# Mutating a nanobody against a PIN domain-containing protein

The starting design is a 119-residue nanobody (VHH) directed at a PIN domain-containing protein from Actinomycetes. All structures and binding effects described here are computed, not measured.

Target sequence: MAERHVAGVLDTCTYIELDTLDPQSLPDFPEITAVTMAELYQGVVMTVDPATKAMRNEQLGAAIVEFTPLPFDGEAAARYGTLVALTVAAGRSPRPRRMDLMIAAIASVHGLPLYTRNAKDFRGLESLLEVVEV

Starting design: EVQLVESGGGVVQPGGSLRLSCAASGFTFSNYWMSWVRQAPGKGPEWVSRIMRSGSMAYYADSVKGRFTISRDNSKNTLYLQMNSLRPEDTALYYCARWDSREHELDSSSQGTLVTVSS

A model of the two together, with the target as the first chain:
């Protein structure tokens, strides 16, 4: 990969850590998914610590203002099924990674690379998904 | 119809400054990430800078970091590029573009504004 990607989908962990990552390791135009939005909303409501809740609310608010989330639609759902099949074929359980695989499905349908802190979580999916570890 | 009109280019000596403007119309400016792109003679397009919808965060190519500042005024539908400490290698046609999230591409309908840095 000689050049930086113009666009790419951030998984939830990568979005949360966006301010600490090297901008050169990120796509020129990051995208997020409705699945990540769901995880951000969940993170706010599940925390009881006021400082953590305030931080998570700030990250959620920035996402609402700055992005139009890519939907998990019927095409993404069909692709999710294929990614689950590949995960099982690789000898791994899809259950602990359902949200990650849904995000991956959206990225795959749009032909966009997935940016993640944990590229190993997507091993075996290379025929349908380009993964960039950050 | 989407229109982007750049202005503020010109000839300047090395070390000088210029401020570029991009007037936007035909779309809801505040709903788009905006970018500056430049094209030097005989070279392909080079991304220079981009800015989020609200203007809260901005990003720069290494070649301009610390010297250029992108900004926007959503109430005036205008994008800006403040260029300081200009170098001869900054000589290029500068144009603005909006990011189309649906088609995953930069959309530009303008001719740009020429910046020439020479002594």
């Amino acid at each position: 990969m000689a050049e930086r990607h113009v666009a790419g989908v951030l998984d939830t962990c990568t979005y949360i850590e966006l301010d600490t990552l090297d901008p050169q390791s990120l796509p020129d135009f990051p995208e997020i998914t409705a699945v990540t939005m769901a995880e951000l909303y969940q993170g706010v409501v599940m925390t009881v610590d006021p400082a953590t809740k305030a931080m998570r609310n700030e990250q959620l608010g920035a996402a609402i203002v700055e992005f139009t989330p890519l939907p998990f639609d019927g095409e993404a759902a069909a692709r999710y099924g294929t990614l689950v099949a590949l995960t099982v074929a690789a000898g791994r359980s899809p259950r602990p990674r359902r949200m990650d695989l849904m995000i991956a499905a959206i990225a795959s349908v749009h032909g966009l690379p997935l940016y993640t802190r944990n590229a190993k979580d997507f091993r075996g999916l290379e025929s349908l998904l380009e993964v960039v570890e950050v | 119809e989407v229109q982007l009109v750049e202005s503020g280019g010109g000839v300047v000596q090395p070390g000088g400054s210029l401020r570029l403007s991009c007037a936007a119309s035909g779309f809801t400016f505040s709903n788009y990430w905006m970018s500056w792109v430049r094209q030097a003679p005989g070279k392909g397009p080079e991304w220079v800078s981009r800015i989020m919808r609200s203007g809260s965060m901005a990003y720069y190519a290494d070649s301009v970091k610390g010297r250029f500042t992108i900004s926007r005024d959503n109430s005036k539908n205008t994008l800006y590029l403040q260029m300081n400490s200009l170098r001869p290698e900054d000589t290029a046609l500068y144009y603005c573009a909006r990011w189309d999230s649906r088609e995953h591409e930069l959309d530009s309908s303008s001719q740009g504004t020429l910046v020439t840095v020479s002594s």

Numbering runs sequentially along each chain and follows no antibody scheme.

The binder's Trp33, Met52, Arg53, Ser54 and Ser56 gather around target Glu66, which lies in a helix just before a loop. Binder Arg50, Trp99 and Leu106 rest against target Phe29 in a strand. Elsewhere, binder His104 meets target Leu70, His110 and Leu112, and binder Asp62 hydrogen-bonds to target Gln24.

## p.Trp33Leu/p.Arg53Tyr

Next to the starting design, the p.Trp33Leu/p.Arg53Tyr variant is predicted to bind the target worse. Originally, binder Trp33 lies against target Pro30 and Phe67, while binder Arg53 lies against Glu66 and Phe67 and hydrogen-bonds to Thr68. Both also bond to the target backbone at Glu66.

The variant cannot be placed reliably on the target. Leucine lacks the indole's breadth and hydrogen-bond donor, and tyrosine lacks arginine's charge and flexibility, so either mutation could be responsible. Neither is kept.

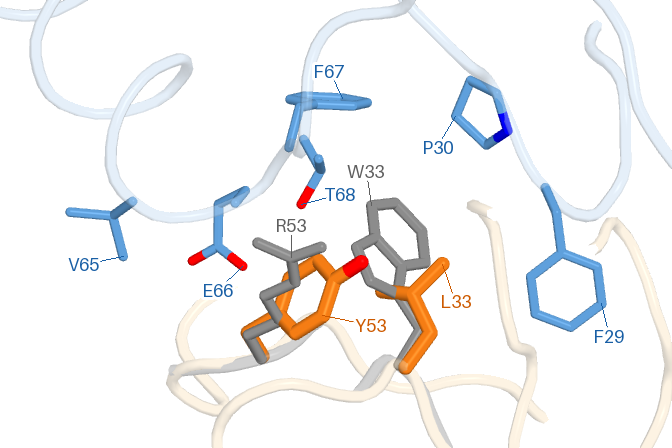
p.Trp33Leu/p.Arg53Tyr laid onto the starting pose, with old side chains in gray, new ones in orange, and target residues including Pro30, Glu66, Phe67 and Thr68 in blue. Dashes in these pictures mark polar contacts in a single prediction; the discussion ignores those that don't recur across predictions.

## p.Ser56Val/p.Met57Lys

Upon p.Ser56Val/p.Met57Lys, the complex is expected to form more readily than with the starting design. Binder Ser56 gives up its hydrogen bond to target Glu66, and valine finds no lasting partner. Binder Met57 only grazes target Asp19, whereas lysine forms a salt bridge with it.

The new charge pair plausibly outweighs the lost bond, although the two mutations are not tested separately. Both are carried forward in the best design so far.

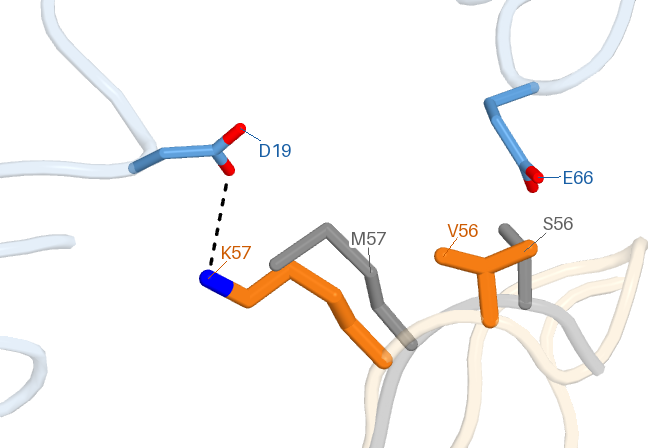
p.Ser56Val/p.Met57Lys with target Asp19 and Glu66.

## p.Lys57His

With p.Lys57His installed, the nanobody is predicted to be a far inferior binder to the best design so far. The lysine that pairs with target Asp19 is gone, and no trustworthy pose emerges. Histidine is shorter and mostly neutral, so it is probably a poor partner for that carboxylate. This may not explain the whole drop, since the starting design docks without the bridge. Lys57 stays.

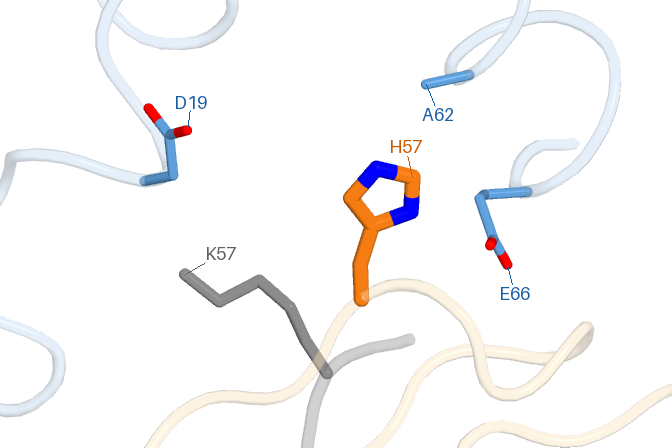
p.Lys57His with target Asp19, Ala62 and Glu66.

## p.Leu106Lys

Placing p.Leu106Lys in the nanobody gives, by prediction, a much poorer binder than the best design so far. Binder Leu106 makes a hydrophobic contact with target Phe29, while the lysine variant has no well-defined placement. A likely cause is the cost of stripping water from a charged amine in this nonpolar patch. Leucine is retained.

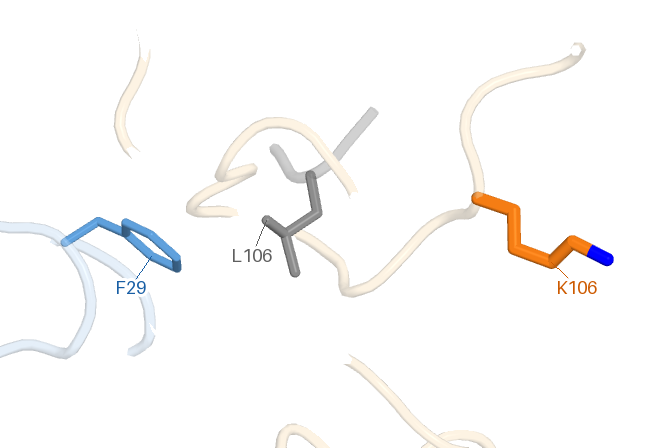
p.Leu106Lys laid onto the earlier design's pose, beside target Phe29.

## p.Glu105Arg

With p.Glu105Arg, the binder appears in the model to hold the target more tightly than the best design so far does. Neither side chain touches the target consistently, so direct contacts do not explain the gain. Swapping a negative charge for a positive one may improve long-range attraction to a site rich in acidic residues. Arg105 is carried forward with Val56 and Lys57.

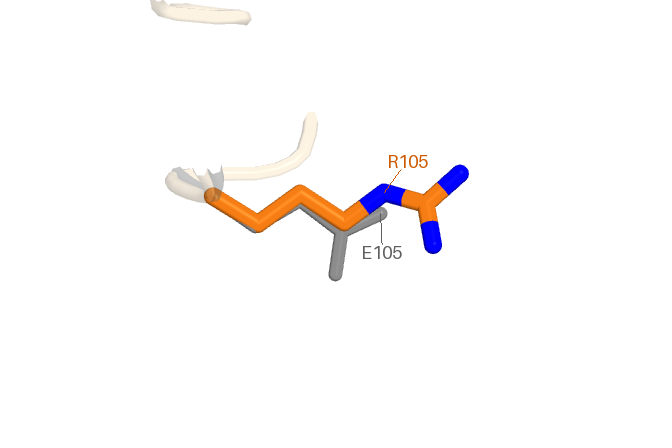
p.Glu105Arg, with no target residue near enough to be drawn.

## p.Trp99Ile

Modeling suggests that, upon p.Trp99Ile, the binder loses a great deal of affinity. In the best design so far, Trp99 covers target Val6, Ala7 and Phe29 and hydrogen-bonds to Glu31. With isoleucine, the binding pose becomes uncertain.

Hydrophobicity alone seems insufficient here. Isoleucine offers neither the wide, flat ring nor the NH group that let tryptophan serve nonpolar and acidic neighbors at once. Trp99 stays.

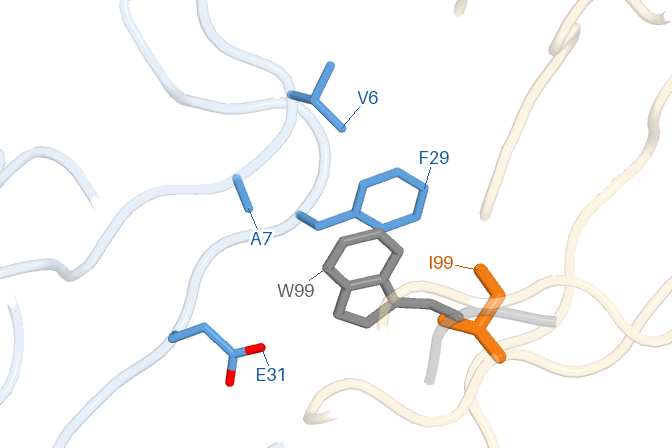
p.Trp99Ile with target Val6, Ala7, Phe29 and Glu31.

## p.Arg50Gln/p.Arg53Met

Next to the best design so far, the p.Arg50Gln/p.Arg53Met variant is computed to bind far worse. Binder Arg50 forms a salt bridge with target Asp28, bonds to the backbone of Pro27 and Asp28, and leans on Asp28 and Phe29. Binder Arg53 bonds to target Thr68 and the backbone of Glu66 and Phe67.

Replacing both removes two positive charges and several hydrogen-bond donors, and no dependable pose results. This variant alone cannot apportion the loss, and both mutations are dropped.

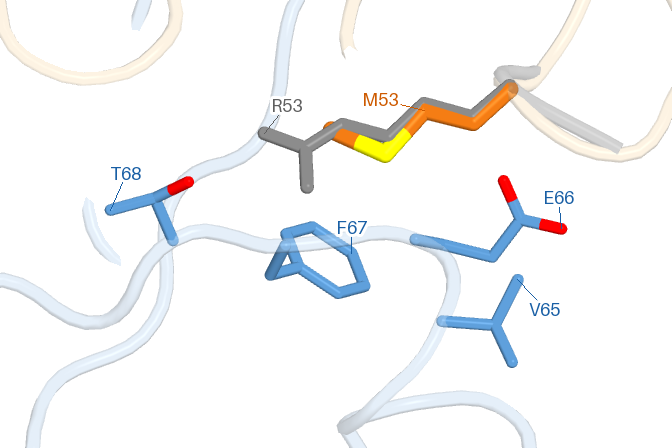
The p.Arg53Met mutation laid onto the earlier design's pose, with target Val65, Glu66, Phe67 and Thr68.

## p.Arg50Glu

Upon p.Arg50Glu, the complex is predicted to form less readily than with the best design so far. Binder Glu50 still touches target Phe29, but the salt bridge to Asp28 and the backbone hydrogen bonds disappear. Binder Tyr59 also loses its contact with target Pro23.

A carboxylate cannot donate hydrogen bonds to backbone carbonyls, and here it probably repels target Asp28. The mutation is not kept.

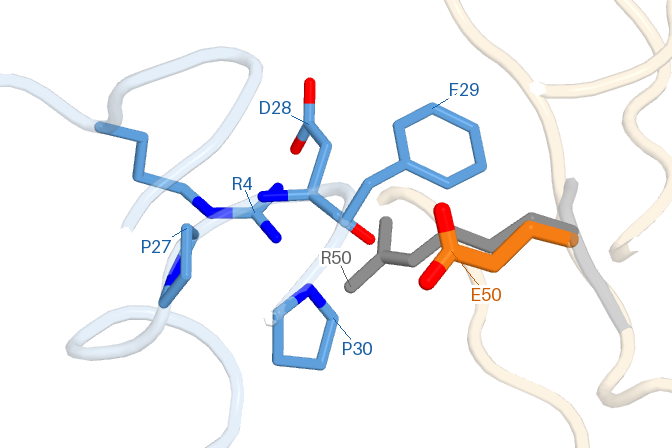
p.Arg50Glu with target Arg4, Pro27, Asp28, Phe29 and Pro30.

## p.Ser54Tyr

With p.Ser54Tyr installed, the binder is expected to prove greatly inferior to the best design so far. Binder Ser54 holds target Glu66 through both its backbone and its hydroxyl, whereas the variant settles into no convincing pose. Tyrosine also has a hydroxyl, but carries it at the end of a bulky ring, presumably too far out to reproduce this grip. Serine remains.

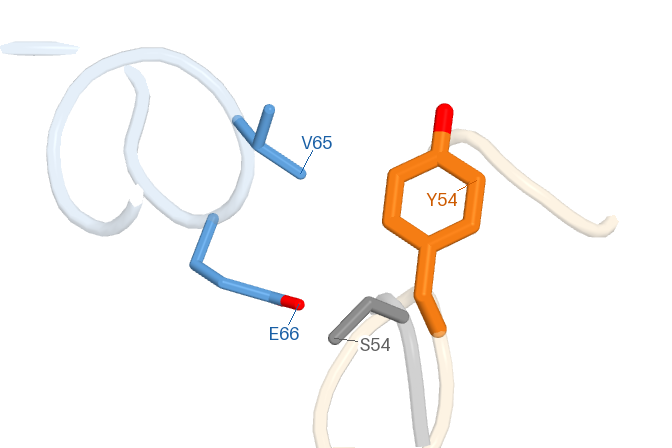
p.Ser54Tyr with target Val65 and Glu66.

## p.Met52Leu

Introducing p.Met52Leu yields what is modeled as a far poorer binder than the best design so far. Binder Met52 lies against target Glu66, and the leucine variant cannot be positioned with confidence. The swap looks conservative, but a branched side chain may not fit where slender, flexible methionine does. It is discarded.

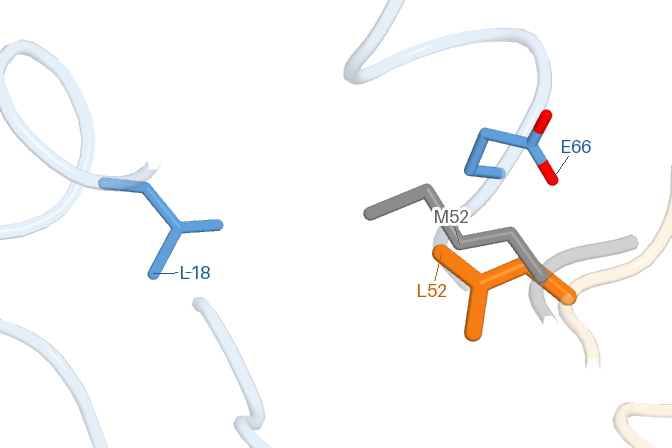
p.Met52Leu with target Leu18 and Glu66.

## p.Met52Asn

With p.Met52Asn, the binder is predicted to hold the target much less tightly than the best design so far does. The methionine lying against target Glu66 is again removed, and again the pose is unresolved. Since both a polar and a nonpolar replacement fare badly, methionine's length and shape probably matter. Met52 stays.

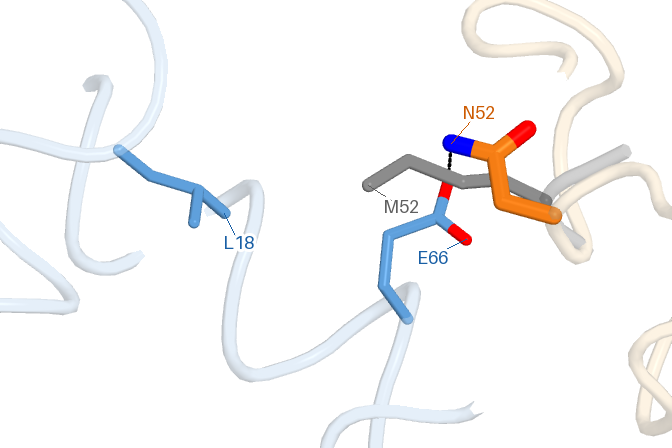
p.Met52Asn with target Leu18 and Glu66.

## p.Arg53Asp

Modeling suggests that, upon p.Arg53Asp, affinity falls far below that of the best design so far. Binder Arg53 spans target Glu66, Phe67 and Thr68, while the aspartate variant gives no reliable complex. Aspartate is short, cannot donate the same hydrogen bonds, and would bring negative charge near Glu66.

Arginine is kept. This single mutation suggests that its removal may also contribute to the losses in both earlier double variants that replace it.

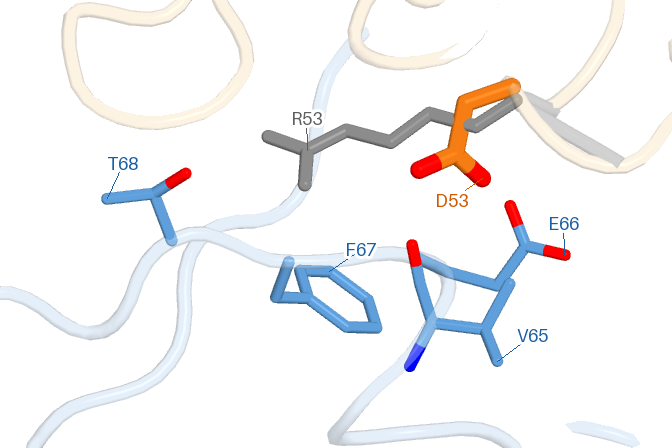
p.Arg53Asp laid onto the earlier design's pose, with target Val65, Glu66, Phe67 and Thr68.

## p.Arg50Asn

Next to the best design so far, the p.Arg50Asn variant is predicted to bind about equally well. Binder Asn50 lacks the salt bridge to target Asp28 and the bond to Pro27, but keeps a hydrogen bond to the Asp28 backbone and contact with Phe29. It also removes a positive charge from beside target Arg4. Binder Trp47 now touches target Asp28, while binder Tyr59 leaves target Pro23.

These gains and losses seem to cancel, so the salt bridge looks replaceable. With no clear advantage to asparagine, Arg50 stays.

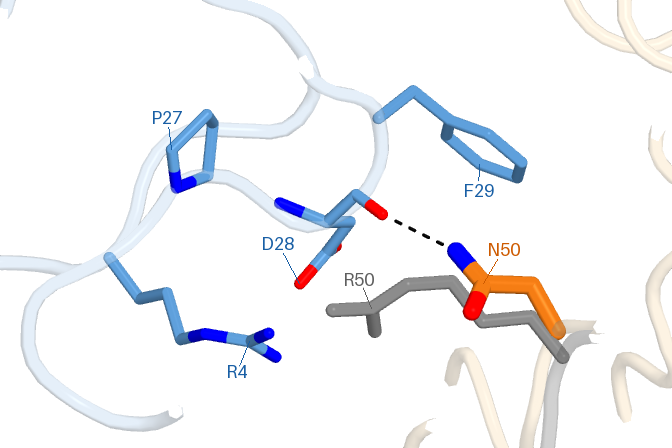
p.Arg50Asn with target Arg4, Pro27, Asp28 and Phe29.

## p.Ser54Gly

Upon p.Ser54Gly, the complex is computed to form far less readily than with the best design so far. Glycine removes the hydroxyl that bonds to target Glu66 and may loosen the binder's loop, and no clear pose is found. Together with the tyrosine result, this suggests that the position needs a hydroxyl close to the backbone. Ser54 is retained.

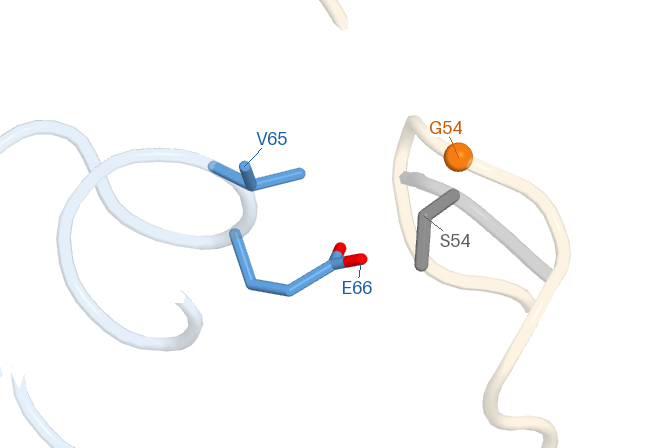
p.Ser54Gly with target Val65 and Glu66.

## p.Val56Arg

With p.Val56Arg installed, the nanobody is predicted to be a superior binder to the best design so far. Binder Val56 has no persistent target contact, whereas arginine forms a salt bridge with target Asp19. Binder Lys57 loses its own bridge to that residue.

One charge pair thus replaces another. The gain may reflect better pairing geometry or the extra positive charge near an acidic surface. Arg56 is kept.

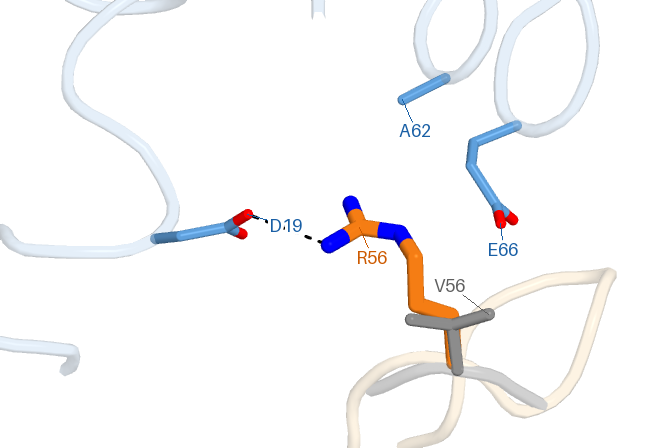
p.Val56Arg with target Asp19, Ala62 and Glu66.

## The final design and what the predictions favor

The best design overall carries p.Ser56Arg/p.Met57Lys/p.Glu105Arg. It is predicted to bind far better than the starting design, with moderate confidence in the modeled interface.

Final design: EVQLVESGGGVVQPGGSLRLSCAASGFTFSNYWMSWVRQAPGKGPEWVSRIMRSGRKAYYADSVKGRFTISRDNSKNTLYLQMNSLRPEDTALYYCARWDSREHRLDSSSQGTLVTVSS

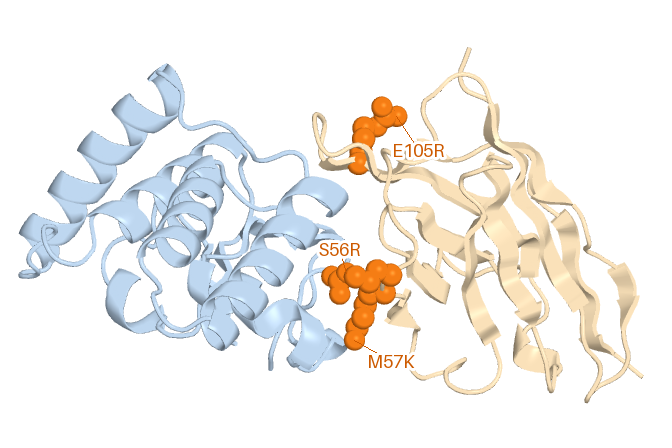
The whole final complex, with the target in pale blue, the binder in pale orange, and side chains that differ from the start as orange spheres.

The predictions favor a binder that preserves two patches. Around target Glu66, Phe67 and Thr68, they favor flexible methionine at binder position 52, arginine's long reach and hydrogen-bond donors at 53, and serine's compact hydroxyl at 54. Binder Trp33 also sits here, although it is never mutated alone. Around target Phe29, they favor a broad aromatic donor at binder position 99 and a nonpolar side chain at 106. Position 50 accepts arginine or asparagine, both of which bond to the backbone of target Asp28.

Every predicted gain adds positive charge, either at binder position 56 or 57, within reach of target Asp19, or at 105, without a lasting contact. That preference does not extend to lysine at 106. The predictions also argue against acidic residues at binder positions 50 and 53, histidine at 57, a larger or smaller residue at 54, and shorter side chains at 52 and 99, even hydrophobic ones.